The target was 3-dehydroquinate dehydratase from Rhodanobacteraceae.

Target sequence: MSIVIIQGPHAQQPHAASLAGGELHPNLQQLAAAAGRTLELFRCNGLCDFVACVRSMKRRSSEFMLLDPGELGPEATAHPEAGLSDALDDIATPYVEVHEDASTELGVPPGQHHAPVATVIINGDLGSSYRIGLGIALRRLRDDDLASRAA

Starting minibinder sequence: MSKERRREIREARRRMRKELRQVVKDLKKIAKEKGNPLKEVPVTIYKENVEPMVLKITPDGSLYLGGDKGNFTPIPKEKFLN

The predicted pose of the binder on its target:
């Protein structure tokens, strides 16, 4: 049972601690583990990679995505032909966006039918955005588990 | 709009408010750990067939709730957290 983080590029000195250094912050791993989930991180260098990673979630056992588009946010908005909106609509996997700035927000463009569960923007603090976004995902998954067991 | 659909919307909005209360608790915990008030924070909760809820927290800890159209009204923390 896993939650997937799909991370776009950030400036060369990224920082909410080790996330941008290619590692997940230990507190995030502990929060997920306490809920019986694992976190998987996929770092994407470009918009095509990002879209391909989103589409691959259908074949994975992933229950939830955290999307951190970073510098790809404005690129995705400017290039709808890359198919990110279609990819998000085509998969059933719920997701949360995390940002340190509203300028990277993906939004819900015209024609997209599935919105994110939440968009979290804590200005200048990507690490806190991740922490809040993960909390939302874990609570959503707990609620889904409880609904399934009530049957 | 049918009676069944109205009930679904009310339930979805109730779940969204419950989630936002937990988000505020988490934000307060983070602020305490950092020793600072958090900066202004928009947290948007989306749900299909329901207007999004946007939570806004000012640096002084005041809470505002609005929709995607930007109509924010202040709310007492006690009402939202309790």
């Amino acid at each position: 049972m896993s939650i997937v983080i799909i991370q776009g590029p950030h400036a060369q000195q990224p920082h909410a601690a080790s996330l941008a250094g290619g590692e997940l912050h230990p507190n995030l791993q502990q929060l997920a583990a306490a809920a019986g989930r694992t976190l998987e991180l996929f770092r994407c260098n470009g918009l095509c990679d990002f879209v391909a990673c989103v589409r691959s979630m259908k074949r994975r056992s992933s229950e939830f995505m955290l999307l951190d588009p970073g510098e790809l946010g404005p690129e995705a908005t400017a290039h709808p032909e890359a198919g990110l909106s279609d990819a998000l609509d085509d998969i059933a996997t719920p997701y949360v966006e995390v940002h340190e700035d509203a300028s990277t927000e993906l939004g819900v463009p015209p024609g997209q039918h599935h919105a994110p569960v939440a968009t979290v923007i804590i200005n200048g603090d990507l690490g806190s955005s991740y922490r809040i976004g993960l909390g939302i995902a874990l609570r959503r998954l707990r609620d889904d588990d409880l609904a399934s067991r009530a049957a | 709009m049918s009676k069944e659909r109205r009930r679904e919307i009310r339930e979805a909005r109730r779940r969204m408010r419950k989630e936002l209360r937990q988000v505020v608790k988490d934000l307060k915990k983070i602020a305490k750990e950092k020793g600072n008030p958090l900066k202004e924070v928009p947290v948007t909760i989306y749900k299909e067939n329901v207007e999004p809820m946007v939570l806004k927290i000012t640096p002084d800890g005041s809470l505002y709730l609005g929709g995607d159209k930007g109509n924010f009204t202040p709310i007492p923390k006690e009402k939202f957290l309790n």

All structures and outcomes here were computed from models of the binding interface rather than measured.

The first design carried V23W in the binder's helix, where Val23 nestled against target Ile132 and Ile136. In this variant, predicted recognition of the target was far poorer than in the starting design. Trp23 kept only the Ile136 contact, the pose shifted, and binder Tyr46 lost its backbone hydrogen bond to target Val117. The indole was probably too bulky for this site.

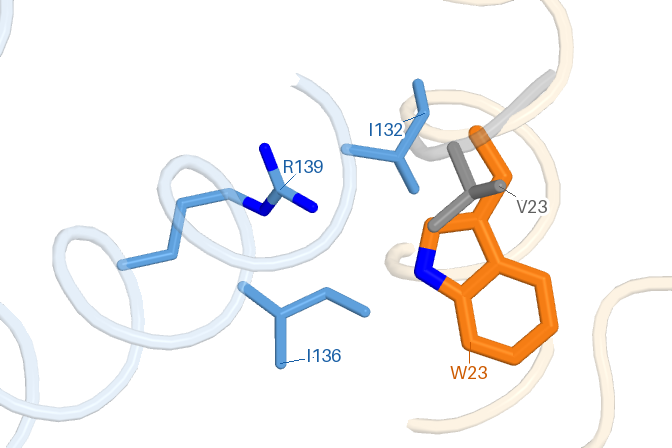
V23W is shown with the old side chain in gray, the new one in orange, and target Ile132, Ile136 and Arg139 in blue. Throughout, dashed lines are the polar contacts of just the one model drawn; the text counts only contacts that most of the models share.

E19M replaced a helix glutamate that lay against target Ile136 and formed a salt bridge with Arg139. The model rendered this binder far less potent than the incumbent, still the starting design. Met19 touched both residues and target Arg140, but the bridge vanished, as did binder Asp26's bridge to Arg139. Nonpolar contact apparently could not replace charge pairing.

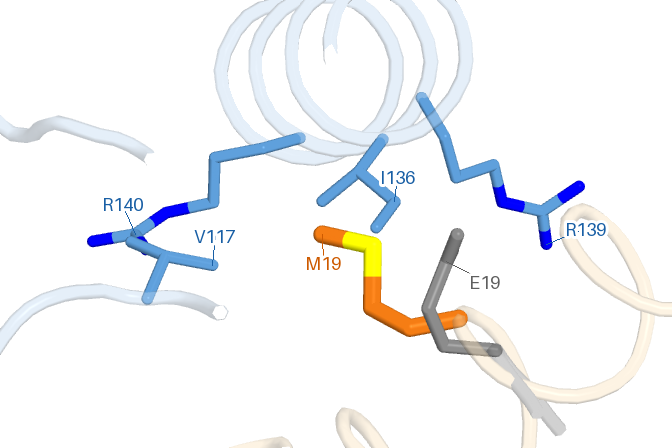
E19M is shown with target Val117, Ile136, Arg139 and Arg140.

E19D shortened the same glutamate while keeping its charge. Predicted binding deteriorated versus the incumbent. Asp19 retained the bridge to target Arg139 but lost Ile136, and the pose shifted. Together, the two swaps suggested that both charge and reach mattered here.

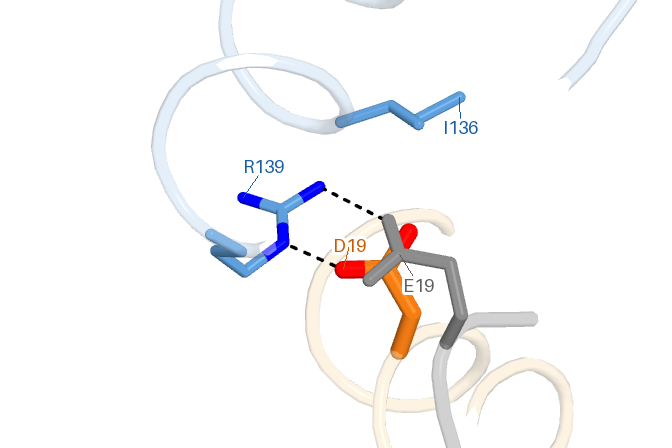
E19D is shown with target Ile136 and Arg139.

K34Y exchanged a helix lysine that formed a salt bridge with target Asp125 and a hydrogen bond with Ser128. Incorporating it was predicted to reduce affinity sharply. Tyr34 only grazed target Asn27, Ser128 and Arg131, which was probably poor compensation for those polar bonds.

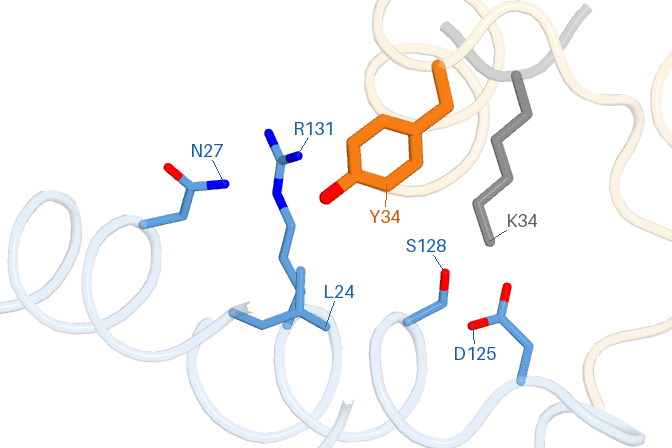
K34Y appears beside target Asn27, Asp125, Ser128 and Arg131.

V41E altered the binder's strand, where Val41 rested on target Ile122. With this swap in the binder, computed affinity fell. Glu41 hydrogen-bonded to target Asn123 instead, and the strand pairing slipped, with binder Thr44 taking over from Pro42 as the backbone partner of target Ile121. A charge likely suited the nonpolar Ile122 surface poorly.

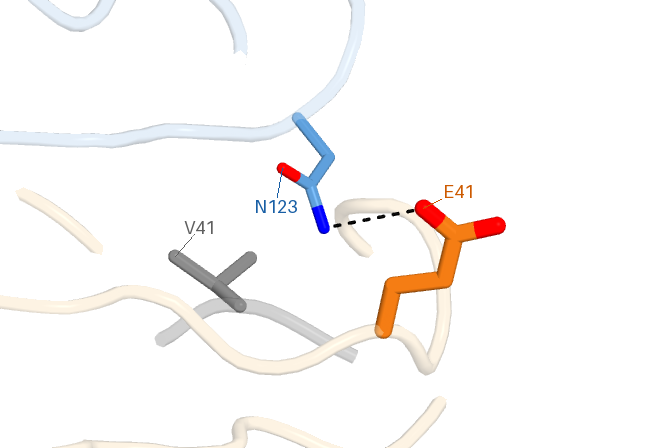
V41E appears near target Asn123, with the old binder laid onto the new pose.

V41I offered target Ile122 a slightly larger branched side chain. Modelled recognition of the target was intact, and the incumbent stayed. Ile41 kept that contact, while binder Lys34 lost its hydrogen bond to target Ser128. The extra carbon seemed to add little.

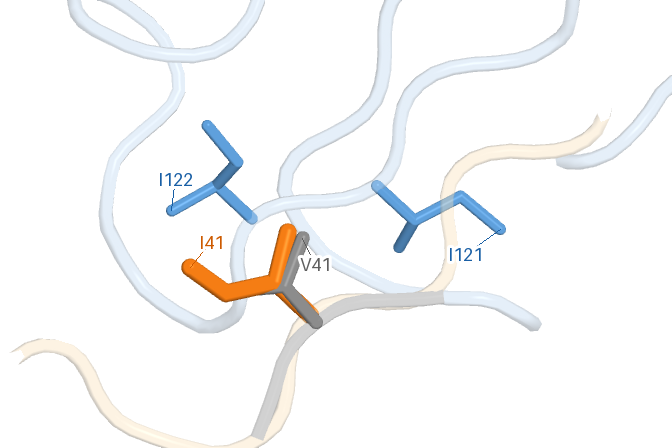
V41I is shown with target Ile121 and Ile122.

I45K replaced a strand isoleucine that only brushed target Val117, Ala118 and Ile136. The swap was predicted to leave the binder less potent than the incumbent. Lys45 found no lasting partner, and the binder adopted a different pose. Ile45 may have helped position the strand, though its faint contacts did not explain the loss.

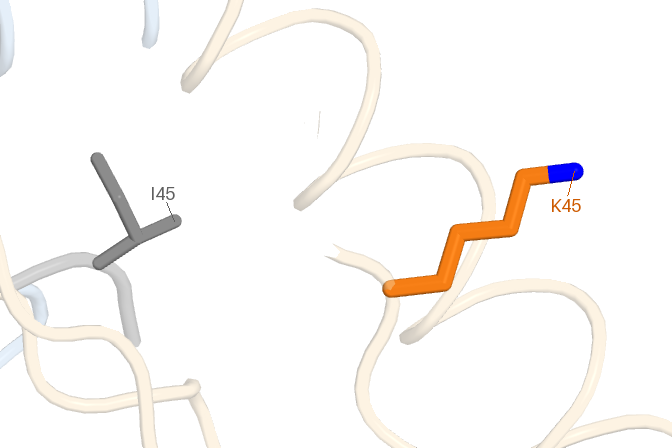
I45K is shown with the old binder laid onto the new pose.

D26M changed a helix aspartate that touched target Ile132 and formed a salt bridge with Arg139. Computed binding deteriorated greatly. Met26 lay against target Ile132 and Gly135 without the bridge, and binder Lys18 now sat near the likewise positive Arg139. As at binder position 19, removing an acidic partner of this arginine was the likely cost.

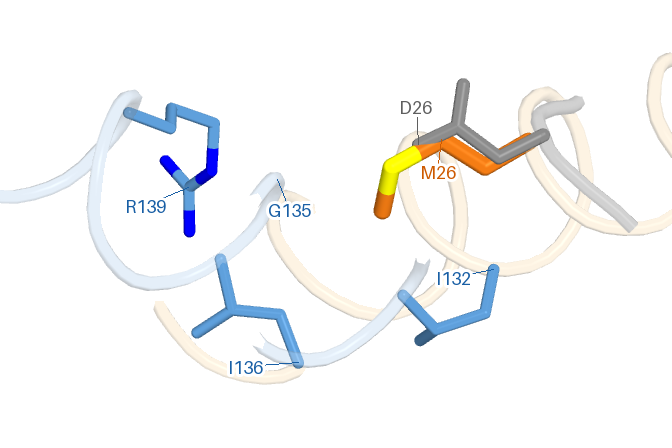
D26M appears among target Ile132, Gly135, Ile136 and Arg139.

K47E reversed the charge of a binder loop lysine that sat close to target Arg140. Incorporating it boosted predicted affinity, and this design became the incumbent. Glu47 made only glancing contact with Arg140, while binder Tyr46 gained contact with target Ala118. With no new salt bridge, relief of repulsion was the likeliest explanation.

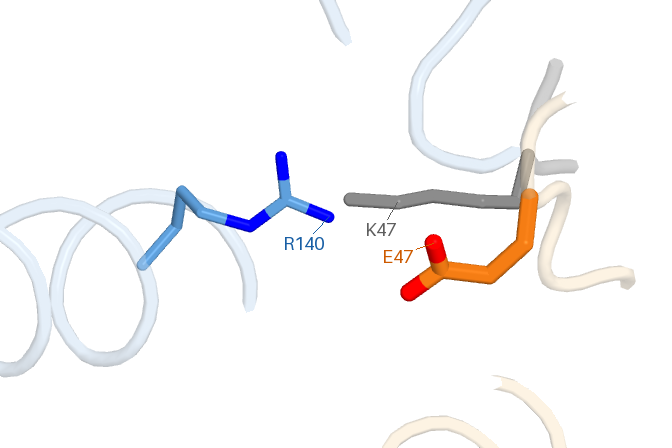
K47E is shown with target Arg140.

P42I, added on top of K47E, replaced a strand proline that leaned on target Ile121 and shared a backbone hydrogen bond with it. Modelled affinity rose, and the swap was carried forward. Ile42 kept the hydrogen bond and gained no partner, so the contacts did not explain the rise. Isoleucine generally suits a strand better than proline does, which may have steadied the pairing.

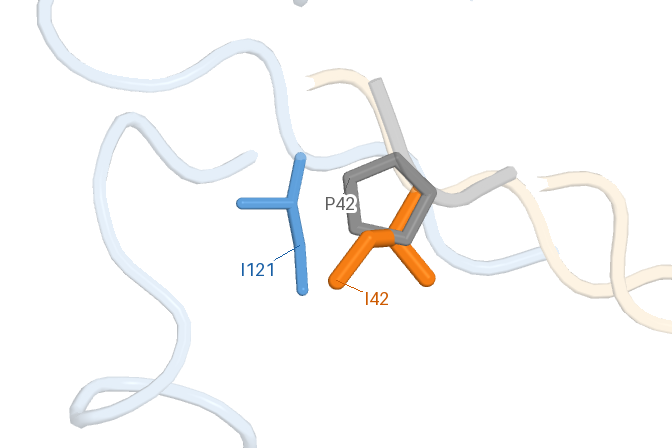
P42I is shown with target Ile121.

V41T put a hydroxyl on the strand side chain that faced target Ile122. Predicted recognition was about that of the K47E/P42I incumbent, which stayed. Thr41 held the contact, binder Lys39 also reached Ile122, and binder Lys34 hydrogen-bonded to target Ser128. Threonine's valine-like shape probably sufficed.

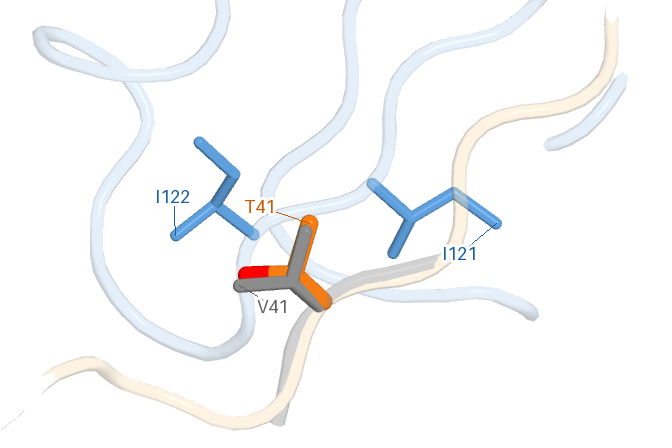
V41T appears beside target Ile121 and Ile122.

V41I then enlarged that same valine beside target Ile122, this time in the K47E/P42I background. The model left the binder about equally potent, and the swap was not kept. Ile41 made the same contact, again suggesting that several uncharged, branched side chains could serve here.

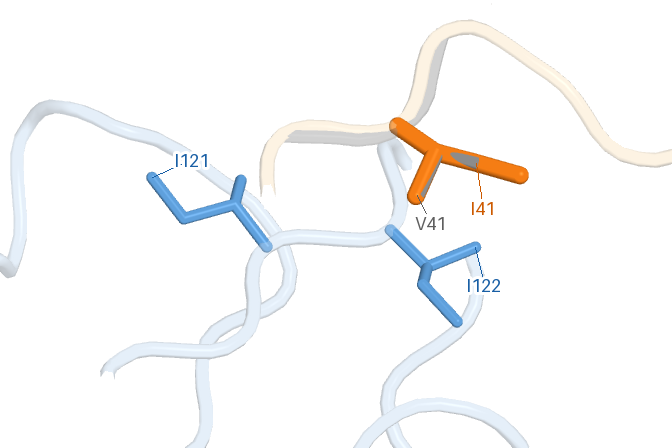
V41I appears beside target Ile121 and Ile122.

L38P replaced a binder loop leucine that touched target Ile122 in the incumbent. Predicted binding held steady, so Leu38 remained. Pro38 had no consistent target contact, while binder Lys34 picked up the hydrogen bond to target Ser128. The leucine's contact appeared dispensable.

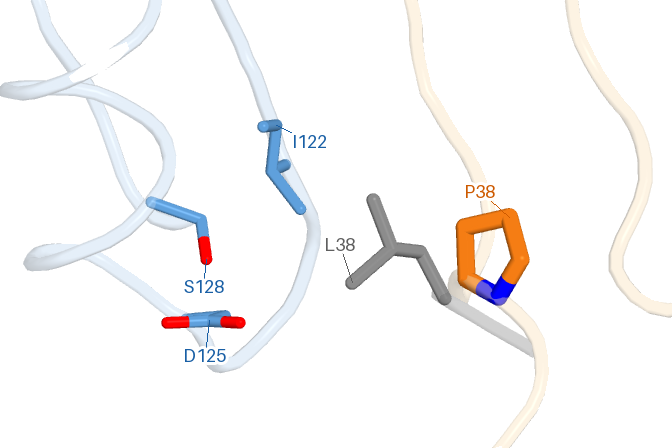
L38P is shown with target Ile122, Asp125 and Ser128.

K28D reversed the charge of a helix lysine that had no persistent contact with the target. Incorporating it raised computed affinity, making K28D/P42I/K47E the incumbent. Asp28 was equally detached, so direct contacts offered no explanation. A more negative binder might have suited the arginine-rich target helix at a distance.

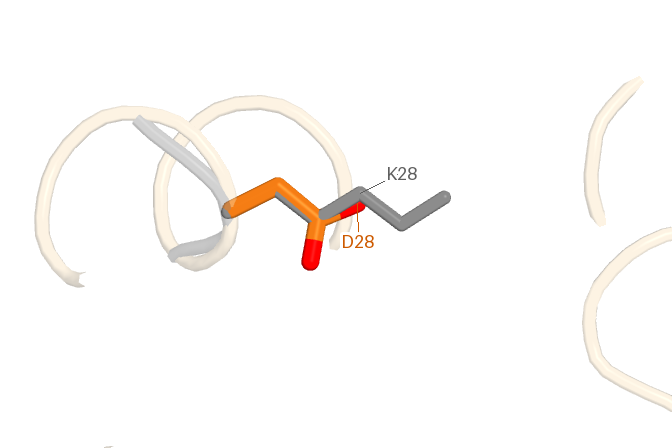
K28D is shown with no target residue close enough to draw.

T44Y changed a strand threonine whose backbone hydrogen-bonded to that of target Thr119. With tyrosine in place, predicted affinity held, and the incumbent was retained. Tyr44 preserved the bond and also lay against Thr119, while binder Lys39 reached target Asn123. This position probably contributed mainly through its backbone.

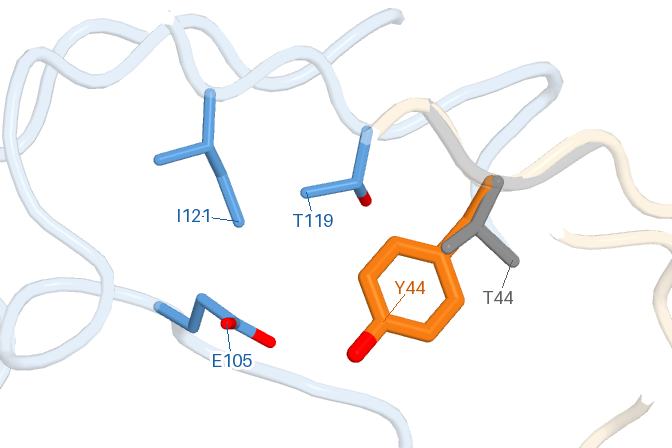
T44Y appears with target Glu105, Thr119 and Ile121.

L38S replaced the loop leucine, which in this incumbent only skimmed target Asp125 and Ser128. Modelled recognition was essentially unchanged, and the swap was not adopted. Ser38 made no stable contact, and binder Lys34 again gained its bond to Ser128. Like proline, serine suggested that little depended on this side chain.

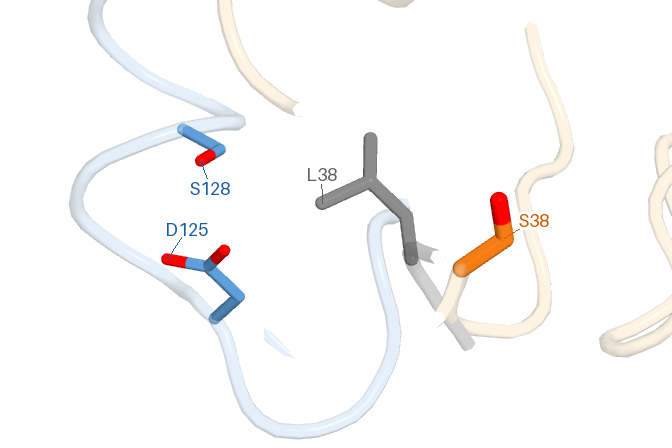
L38S is shown with target Asp125 and Ser128.

The best design overall was K28D/P42I/K47E, predicted to bind far better than the start, with a confidently modelled interface.

Final sequence: MSKERRREIREARRRMRKELRQVVKDLDKIAKEKGNPLKEVIVTIYEENVEPMVLKITPDGSLYLGGDKGNFTPIPKEKFLN

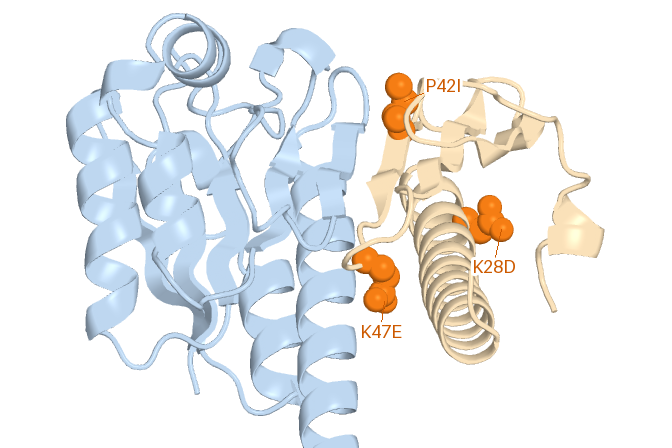
The final complex is shown with the target in pale blue, the binder in pale orange, and side chains differing from the start as orange spheres.

The predictions favored a binder that laid its helix against target Ile132 and Ile136 and matched the surrounding charges. Binder Val23, Leu27 and Ile30 supplied the nonpolar center, with compact valine much preferred to tryptophan at position 23. Binder Glu19 and Asp26 paired with target Arg139, binder Glu33 with target Arg131, and binder Lys34 with target Asp125. Position 19 did best with the longer acid.

The models also favored a strand and flanking loops paired with the target's backbone, joining binder Glu40, Ile42, Thr44 and Tyr46 to target Asn123, Ile121, Thr119 and Val117, respectively. Binder Val43 covered target Val120, and an uncharged, branched residue at binder position 41 covered target Ile122. Within the binder, isoleucine was preferred to proline at 42 and to lysine at 45, acids were preferred to lysine at 28 and 47, and positions 38 and 44 tolerated the swaps tried. The predictions argued against great bulk at 23, an acid at 41, a positive charge beside target Arg140, and trading the salt bridges at 19, 26 or 34 for uncharged side chains.